Substitutions in a minibinder against an Austwickia amidohydrolase-related protein

The target was the amidohydrolase-related domain-containing protein from Austwickia sp.

Target sequence: MNGYVLNDRAVVNAYGLIEDKRFVVGTDWDSSHPTPADQAAFLEAHSWDTFALWHLAVDEGAAEETMARHQFAVGDFTRVHRSALVRCVERARAGQHHVLEEAAQELLHRLDTKAGIDLGK

Starting minibinder sequence: MSLREFFRRFLRFALPVLRRQLAAADDDDDDDDEGYRRRQAEALDLLADRLREQRAEFAREQQ

This is the structural model for those sequences.
């Protein structure tokens, strides 16, 4: 099994951003995902600890201070993306990462509630 | 209680704590940007530690 461990700080951070309405719906994550160049630029201006806040998981098998160590992106370093959370749920489900899946689902549920999206109608 | 419901309850509890910490920082900071970041980091660390502890307890109760 991959060594993904939930980053509790990232869960709390994403929740806070959602509650402050710093999120966006209606994006396509494949086209909105920060590129490696975007990630490098962010890391030049910020710390690895701050970079980690935007990722729900730490890959314990990856080296410290590498992009590969931080997985399950929730946004674009400014706002949480609903599409990123959907991808997090899908990826966690496919990889059988139950804790990550449930955390991502709760964040997604909260985002939808704040946005007024009715998934059951 | 499911794990999803655990996260829901914890995060709803965390919101007033997070907002109270940030509001206090805004009132007295000479450097709004640096003071805000410090208070935000302190709130995140506190709540993340609490979440980690309670997740571990939840997991033990499910075993």
């Amino acid at each position: 099994m991959n060594g993904y461990v939930l980053n509790d700080r990232a869960v709390v951070n994403a929740y806070g951003l959602i509650e402050d309405k710093r999120f966006v719906v209606g994006t396509d994550w494949d086209s909105s995902h920060p590129t490696p160049a975007d990630q490098a630029a962010f890391l030049e201006a910020h710390s690895w600890d701050t970079f980690a806040l935007w990722h729900l998981a730490v890959d314990e098998g990856a080296a410290e201070e590498t992009m590969a160590r931080h997985q399950f992106a929730v946004g674009d370093f400014t706002r949480v993306h609903r599409s990123a959370l959907v991808r997090c749920v899908e990826r966690a489900r496919a990889g059988q990462h139950h804790v990550l899946e449930e955390a991502a689902q709760e964040l997604l549920h909260r985002l939808d509630t704040k946005a007024g999206i009715d998934l059951g109608k | 209680m499911s794990l999803r419901e655990f996260f829901r309850r914890f995060l709803r509890f965390a919101l007033p704590v997070l907002r109270r910490q940030l509001a206090a920082a805004d009132d007295d900071d000479d450097d709004d940007d640096e003071g805000y970041r410090r208070r935000q980091a302190e709130a995140l660390d506190l709540l993340a530690d609490r979440l980690r502890e309670q997740r571990a307890e939840f997991a033990r109760e499910q075993q």

All structures and changes in binding described here were computed, and none was measured.

The first design, Leu11→Trp/Leu44→Ile, came out with poorer predicted binding than the starting sequence, which remained the baseline. In the binder's first helix, tryptophan kept the contacts of Leu11 with target Val11 and Tyr15 and also reached Val12. In the second helix, isoleucine stayed against target Val12 and Asn13 but exchanged Leu53 for Arg9. Binder Phe7 also lost its packing against target Leu6. The new shapes may have shifted the helices, although neither substitution could be blamed individually.

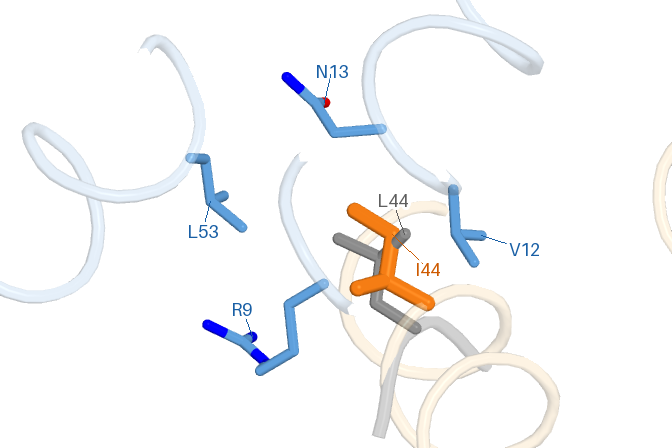
Leu44→Ile, with the old side chain in gray, the new one in orange, and target Arg9, Val12, Asn13 and Leu53 in blue. Dashes in these pictures mark polar contacts in a single prediction; the text counts only contacts that most of the models share.

What Phe7→Leu/Leu51→Arg did to predicted binding, relative to the baseline, was reduce it sharply. Phe7, in the binder's first helix, had rested among target Leu6, Glu102, Ala103 and Glu106, while Leu51, in the second, had lain against target Asp8 and Val11. The variant could not be placed reliably on the target. Removing the aromatic ring, introducing a charge beside a nonpolar surface, or both could have spoiled the fit.

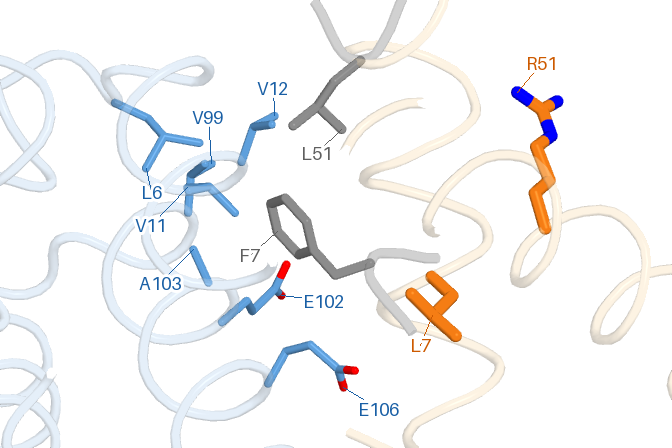
Phe7→Leu/Leu51→Arg among target Leu6, Val11, Glu102, Ala103 and Glu106.

Owing to Ala48→Gly, the modelled interaction was reinforced, and this design became the baseline. The alanine, in the second helix, had packed against target Asp8 and Arg9, whereas glycine only grazed these residues and Val12. Salt bridges appeared between binder Asp49 and target Arg9, and between binder Arg4 and target Glu106. Glycine usually destabilizes a helix, but removing the methyl group here may have let the binder settle into a better position.

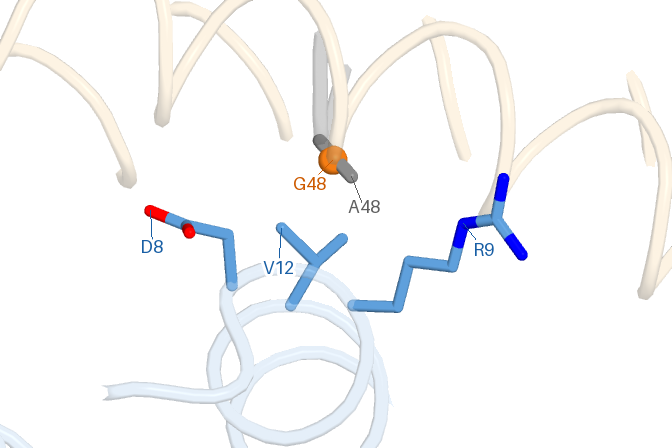
Ala48→Gly opposite target Asp8, Arg9 and Val12.

In terms of predicted binding, Phe7→Tyr/Leu15→Asn was a long step backward from the baseline. Both substitutions added polarity to the first helix: a hydroxyl on the ring beside target Leu6 and Ala103, and an amide where leucine had touched target Tyr15 and Glu19. No dependable bound structure emerged. Polar groups are costly to bury without partners, but this design alone could not show which change mattered.

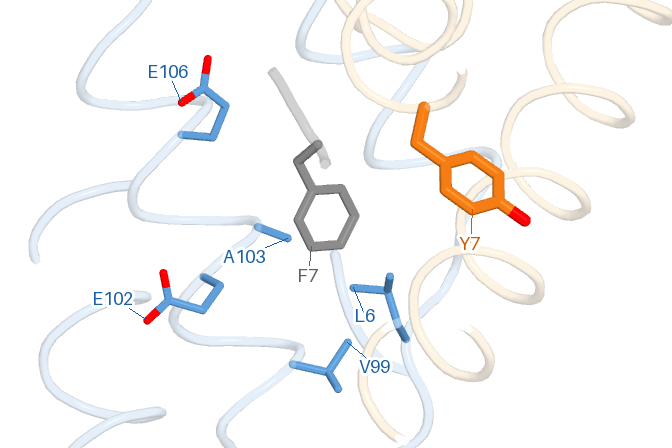
Phe7→Tyr, overlaid on the earlier design's pose, with target Leu6, Val99, Glu102, Ala103 and Glu106.

The binder bearing Leu11→Gln was predicted to hold the target far less well than the baseline. Leucine had sat against target Val11, Val12 and Tyr15, a largely hydrophobic patch, and with glutamine the binder's position became uncertain. Because this was the only substitution, it suggested that the patch needed a nonpolar partner and could not repay the cost of stripping water from an amide.

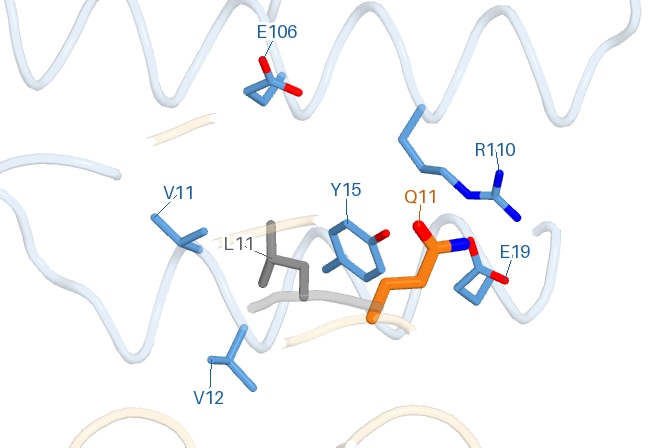
Leu11→Gln with target Val11, Val12, Tyr15 and their neighbours.

The net result of Asp45→Ala/Ala59→Leu was improved predicted binding, and both second-helix substitutions joined Gly48 in the baseline. Binder Asp45 had formed a salt bridge with target Arg9, and alanine gave this up while still packing against the arginine. With binder Asp49 already paired to that residue, the charge may have been dispensable, and alanine favors a helix more than aspartate does. Position 59 made no lasting contact with the target before or after. The contacts did not clearly explain the gain, which could be assigned only to the pair.

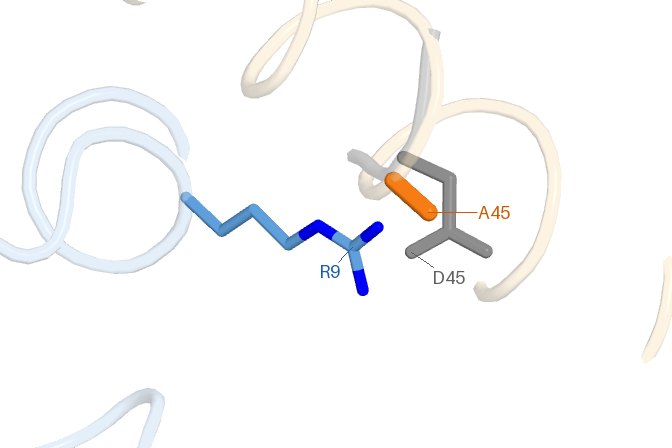
Asp45→Ala beside target Arg9.

The effect of Leu44→Lys on computed binding was to lower it greatly from the new baseline. Leucine had packed against target Val12, Asn13 and Leu53, and the lysine variant had no well-defined placement. The likely reason was that a flexible, charged side chain made a poor replacement against the hydrocarbon of the target's valine and leucine.

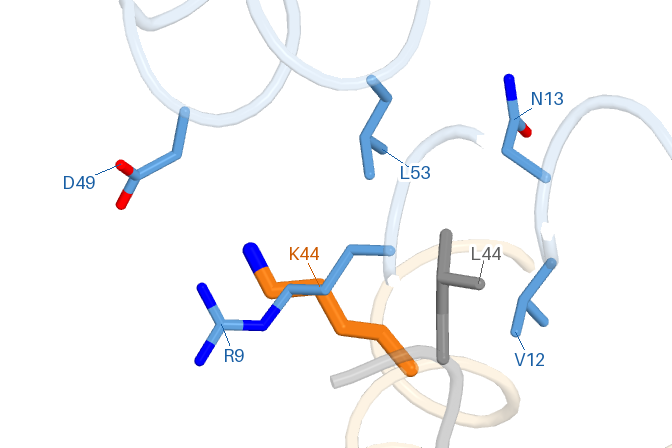
Leu44→Lys with the target's Arg9, Val12, Asn13, Asp49 and Leu53.

With Gln40→Arg, the predicted interaction was essentially undisturbed, and the substitution was not kept. The glutamine, in the second helix, had no stable partner on the target, whereas arginine formed hydrogen bonds to target Asn13, including its backbone. Such bonds at the edge of an interface compete with water, which may be why they brought no clear benefit.

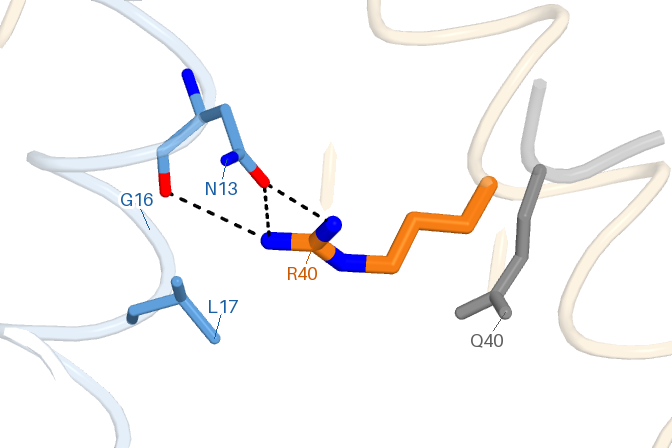
Gln40→Arg near target Asn13, Gly16 and Leu17.

As far as predicted binding went, Leu15→Asn/Ala25→Val was a major setback relative to the baseline. Binder Leu15 now rested on target Val12, while Ala25 lay in the binder's loop and made no persistent contact. The variant yielded no trustworthy complex. Suspicion fell on the asparagine, which had also been present in an earlier severe loss, although it was again accompanied by another change.

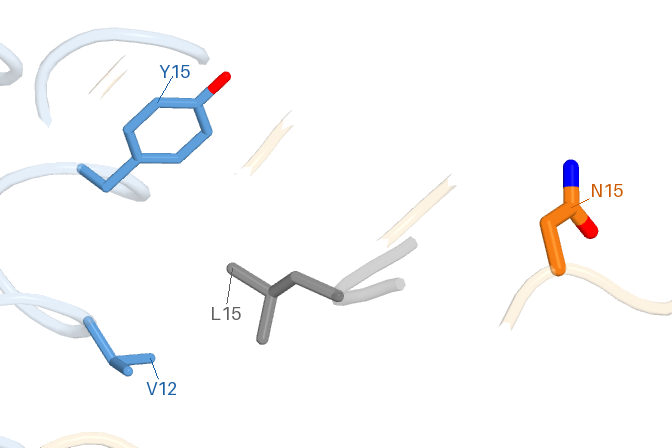
Leu15→Asn, superimposed on the earlier design's pose, with target Val12 and Tyr15.

The binder carrying Phe7→Tyr/Gln40→Arg was expected to stick to the target less well than the baseline. Tyrosine preserved the ring's packing against target Leu6, Glu102, Ala103 and Glu106 and added a hydrogen bond to the backbone of Val99. Binder Arg40 again bonded to target Asn13. Since the arginine had been neutral alone, tyrosine appeared to carry a cost in this combination, though the contacts offered no evident cause.

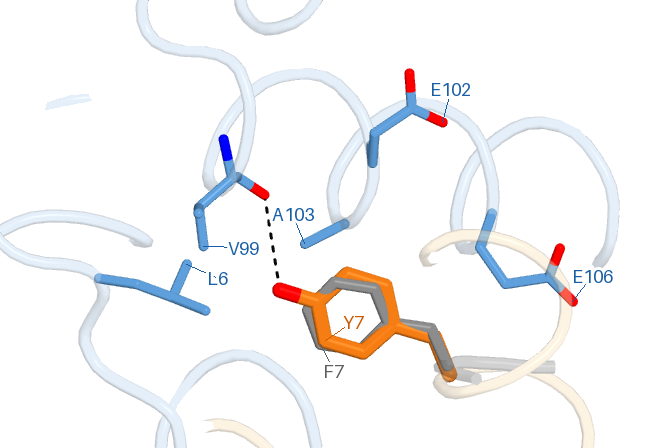
Phe7→Tyr among target Leu6, Val99, Glu102, Ala103 and Glu106.

For Leu15→Asn alone, the bottom line was much poorer predicted binding. Without the leucine that had covered target Val12, the binder could no longer be positioned with confidence. This substitution was therefore sufficient for a large loss and could account for the earlier ones in which it took part. Asparagine was probably too polar to maintain the hydrophobic face of the first helix.

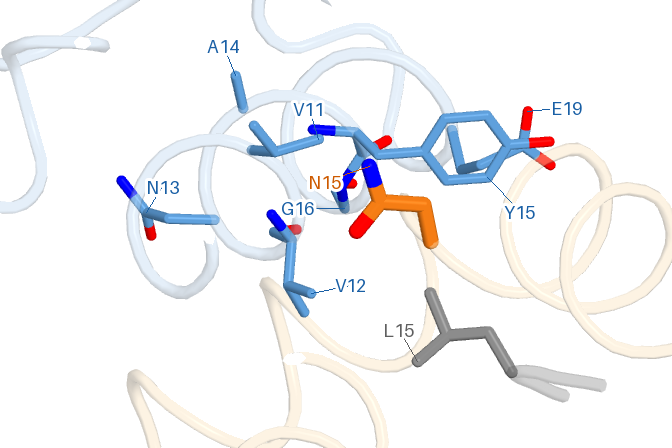
Leu15→Asn, laid onto the earlier design's pose, with target Val11, Val12, Tyr15, Gly16 and Glu19.

What Leu15→Asn/Arg37→Gln did to modelled binding was weaken it severely relative to the baseline. Arg37, in the binder's second helix, had not engaged the target consistently, and the variant again lacked a reliable bound arrangement. Removing that charge evidently did not make up for replacing the leucine against target Val12.

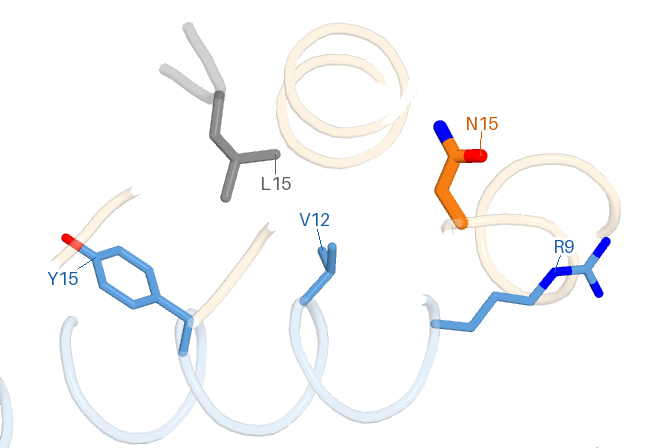
Leu15→Asn, placed on the earlier design's pose, with target Arg9, Val12 and Tyr15.

As a result of Leu47→Phe/Arg55→Ile, the predicted interaction was badly undermined. In the binder's second helix, Leu47 had only brushed target Val12, whereas Arg55 had packed against target Leu6 and Val99 and formed a salt bridge with Asp8. No credible pose was obtained for the variant. Isoleucine has neither the reach nor the charge of arginine, and phenylalanine might have crowded the interface, but these possibilities could not be separated.

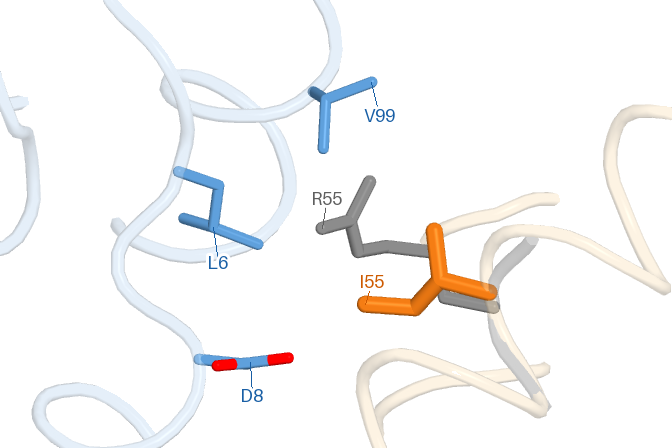
Arg55→Ile with target Leu6, Asp8 and Val99.

In terms of computed binding, Phe7→Tyr/Asp49→Ser was neither a gain nor a loss, and the baseline stood. Tyrosine again kept the ring's contacts and bonded to the backbone of target Val99. Serine gave up the salt bridge from binder Asp49 to target Arg9, and binder Ala45 lost touch with that arginine too. The bridge thus seemed inessential, at least alongside the tyrosine.

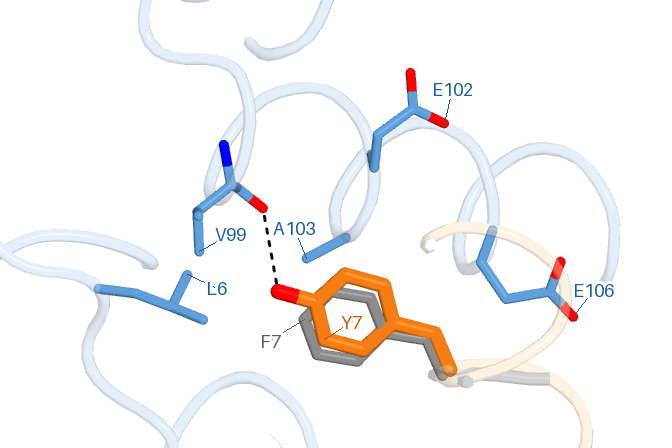
Phe7→Tyr beside target Val99, with Leu6, Glu102, Ala103 and Glu106.

The binder bearing Arg8→His was predicted to hold the target about as well as the baseline, which it did not replace. The arginine, in the first helix, had packed against target Glu106 and formed a salt bridge with it. Histidine retained the packing and made a hydrogen bond instead, while binder Arg4 gained a hydrogen bond to target Gln105. A polar partner without a full charge appeared adequate here.

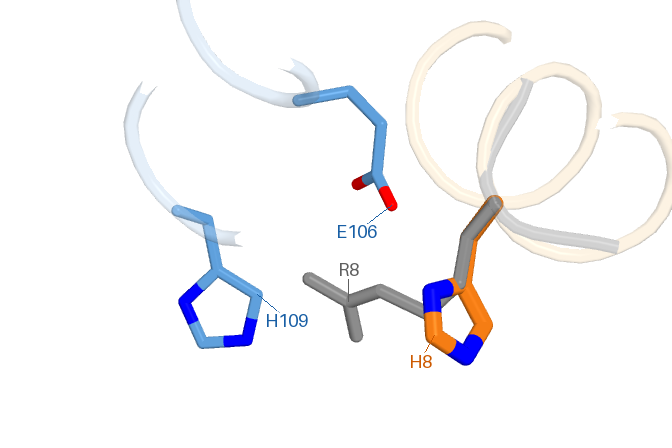
Arg8→His near target Glu106 and His109.

On balance, Phe7→Tyr/Glu34→Ala left predicted binding about the same and was not carried forward. Tyrosine reproduced the packing of phenylalanine and once more reached the backbone of target Val99. Position 34, in the second helix, had no regular target contact as either residue. Across the designs in which it formed, the tyrosine's extra hydrogen bond never came with a net gain, perhaps because the hydroxyl had to shed water to make it.

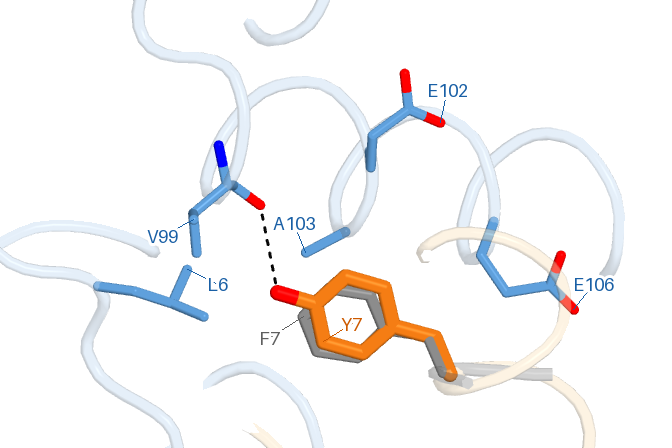
Phe7→Tyr with target Leu6, Val99, Glu102, Ala103 and Glu106.

The effect of Arg8→Glu/Leu11→Tyr was to cut predicted binding far below that of the baseline. Glutamate put a negative charge where arginine had paired with target Glu106, and tyrosine put a larger, hydroxyl-bearing ring where leucine had met target Val11 and Tyr15. The binding mode became uncertain. Charge repulsion and a poor fit were both plausible, and neither substitution was tested alone.

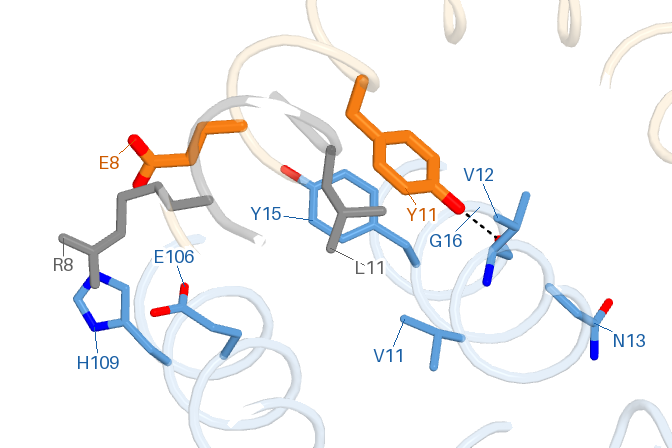
Arg8→Glu/Leu11→Tyr with target Val11, Val12, Tyr15, Glu106 and His109.

The best design overall was Asp45→Ala/Ala48→Gly/Ala59→Leu, which was predicted to bind better than the starting sequence and had a confidently modelled interface.

Final sequence: MSLREFFRRFLRFALPVLRRQLAAADDDDDDDDEGYRRRQAEALALLGDRLREQRAEFLREQQ

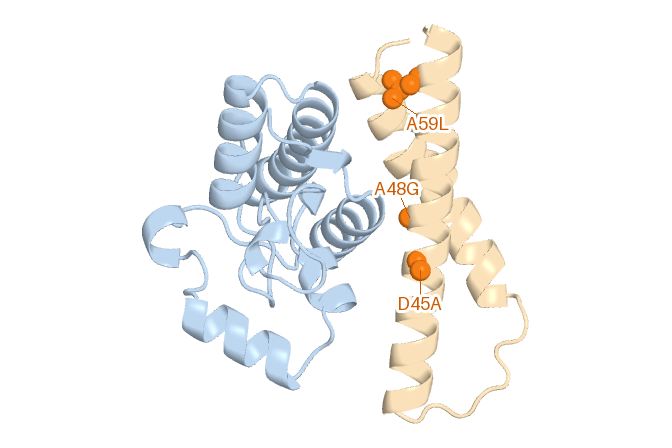
The whole final complex, with the target in pale blue, the binder in pale orange, and Asp45→Ala/Ala48→Gly/Ala59→Leu marked by orange spheres.

Taken together, the predictions favored a hydrophobic face shared between the binder's two helices. Binder Phe7 lay against target Leu6 and Ala103, and binder Leu3 against target Val99 and Glu102. Leucines at binder positions 11, 15, 44 and 51 covered the surface formed by target Val11, Val12, Tyr15 and Leu53. The evidence was strongest at positions 11, 15 and 44, where a single polar or charged replacement caused a large predicted loss. Support for Phe7 and Leu51 came from paired substitutions, and tyrosine at position 7 was at best tolerated.

Around that face, the predictions favored basic or hydrogen-bonding partners for the target's acidic residues: binder Arg4 and either arginine or histidine at position 8 for target Glu106, and binder Arg55 for target Asp8. Opposite target Asp8 and Arg9 they favored small residues, namely glycine at position 48 and, in combination with binder Leu59, alanine at position 45. Extra hydrogen bonds brought no clear predicted advantage. The changes to avoid were chiefly polar side chains in place of the interface leucines and, less certainly, bulky aromatics at positions 11 and 47, an acid at position 8, and the loss of arginine at position 55.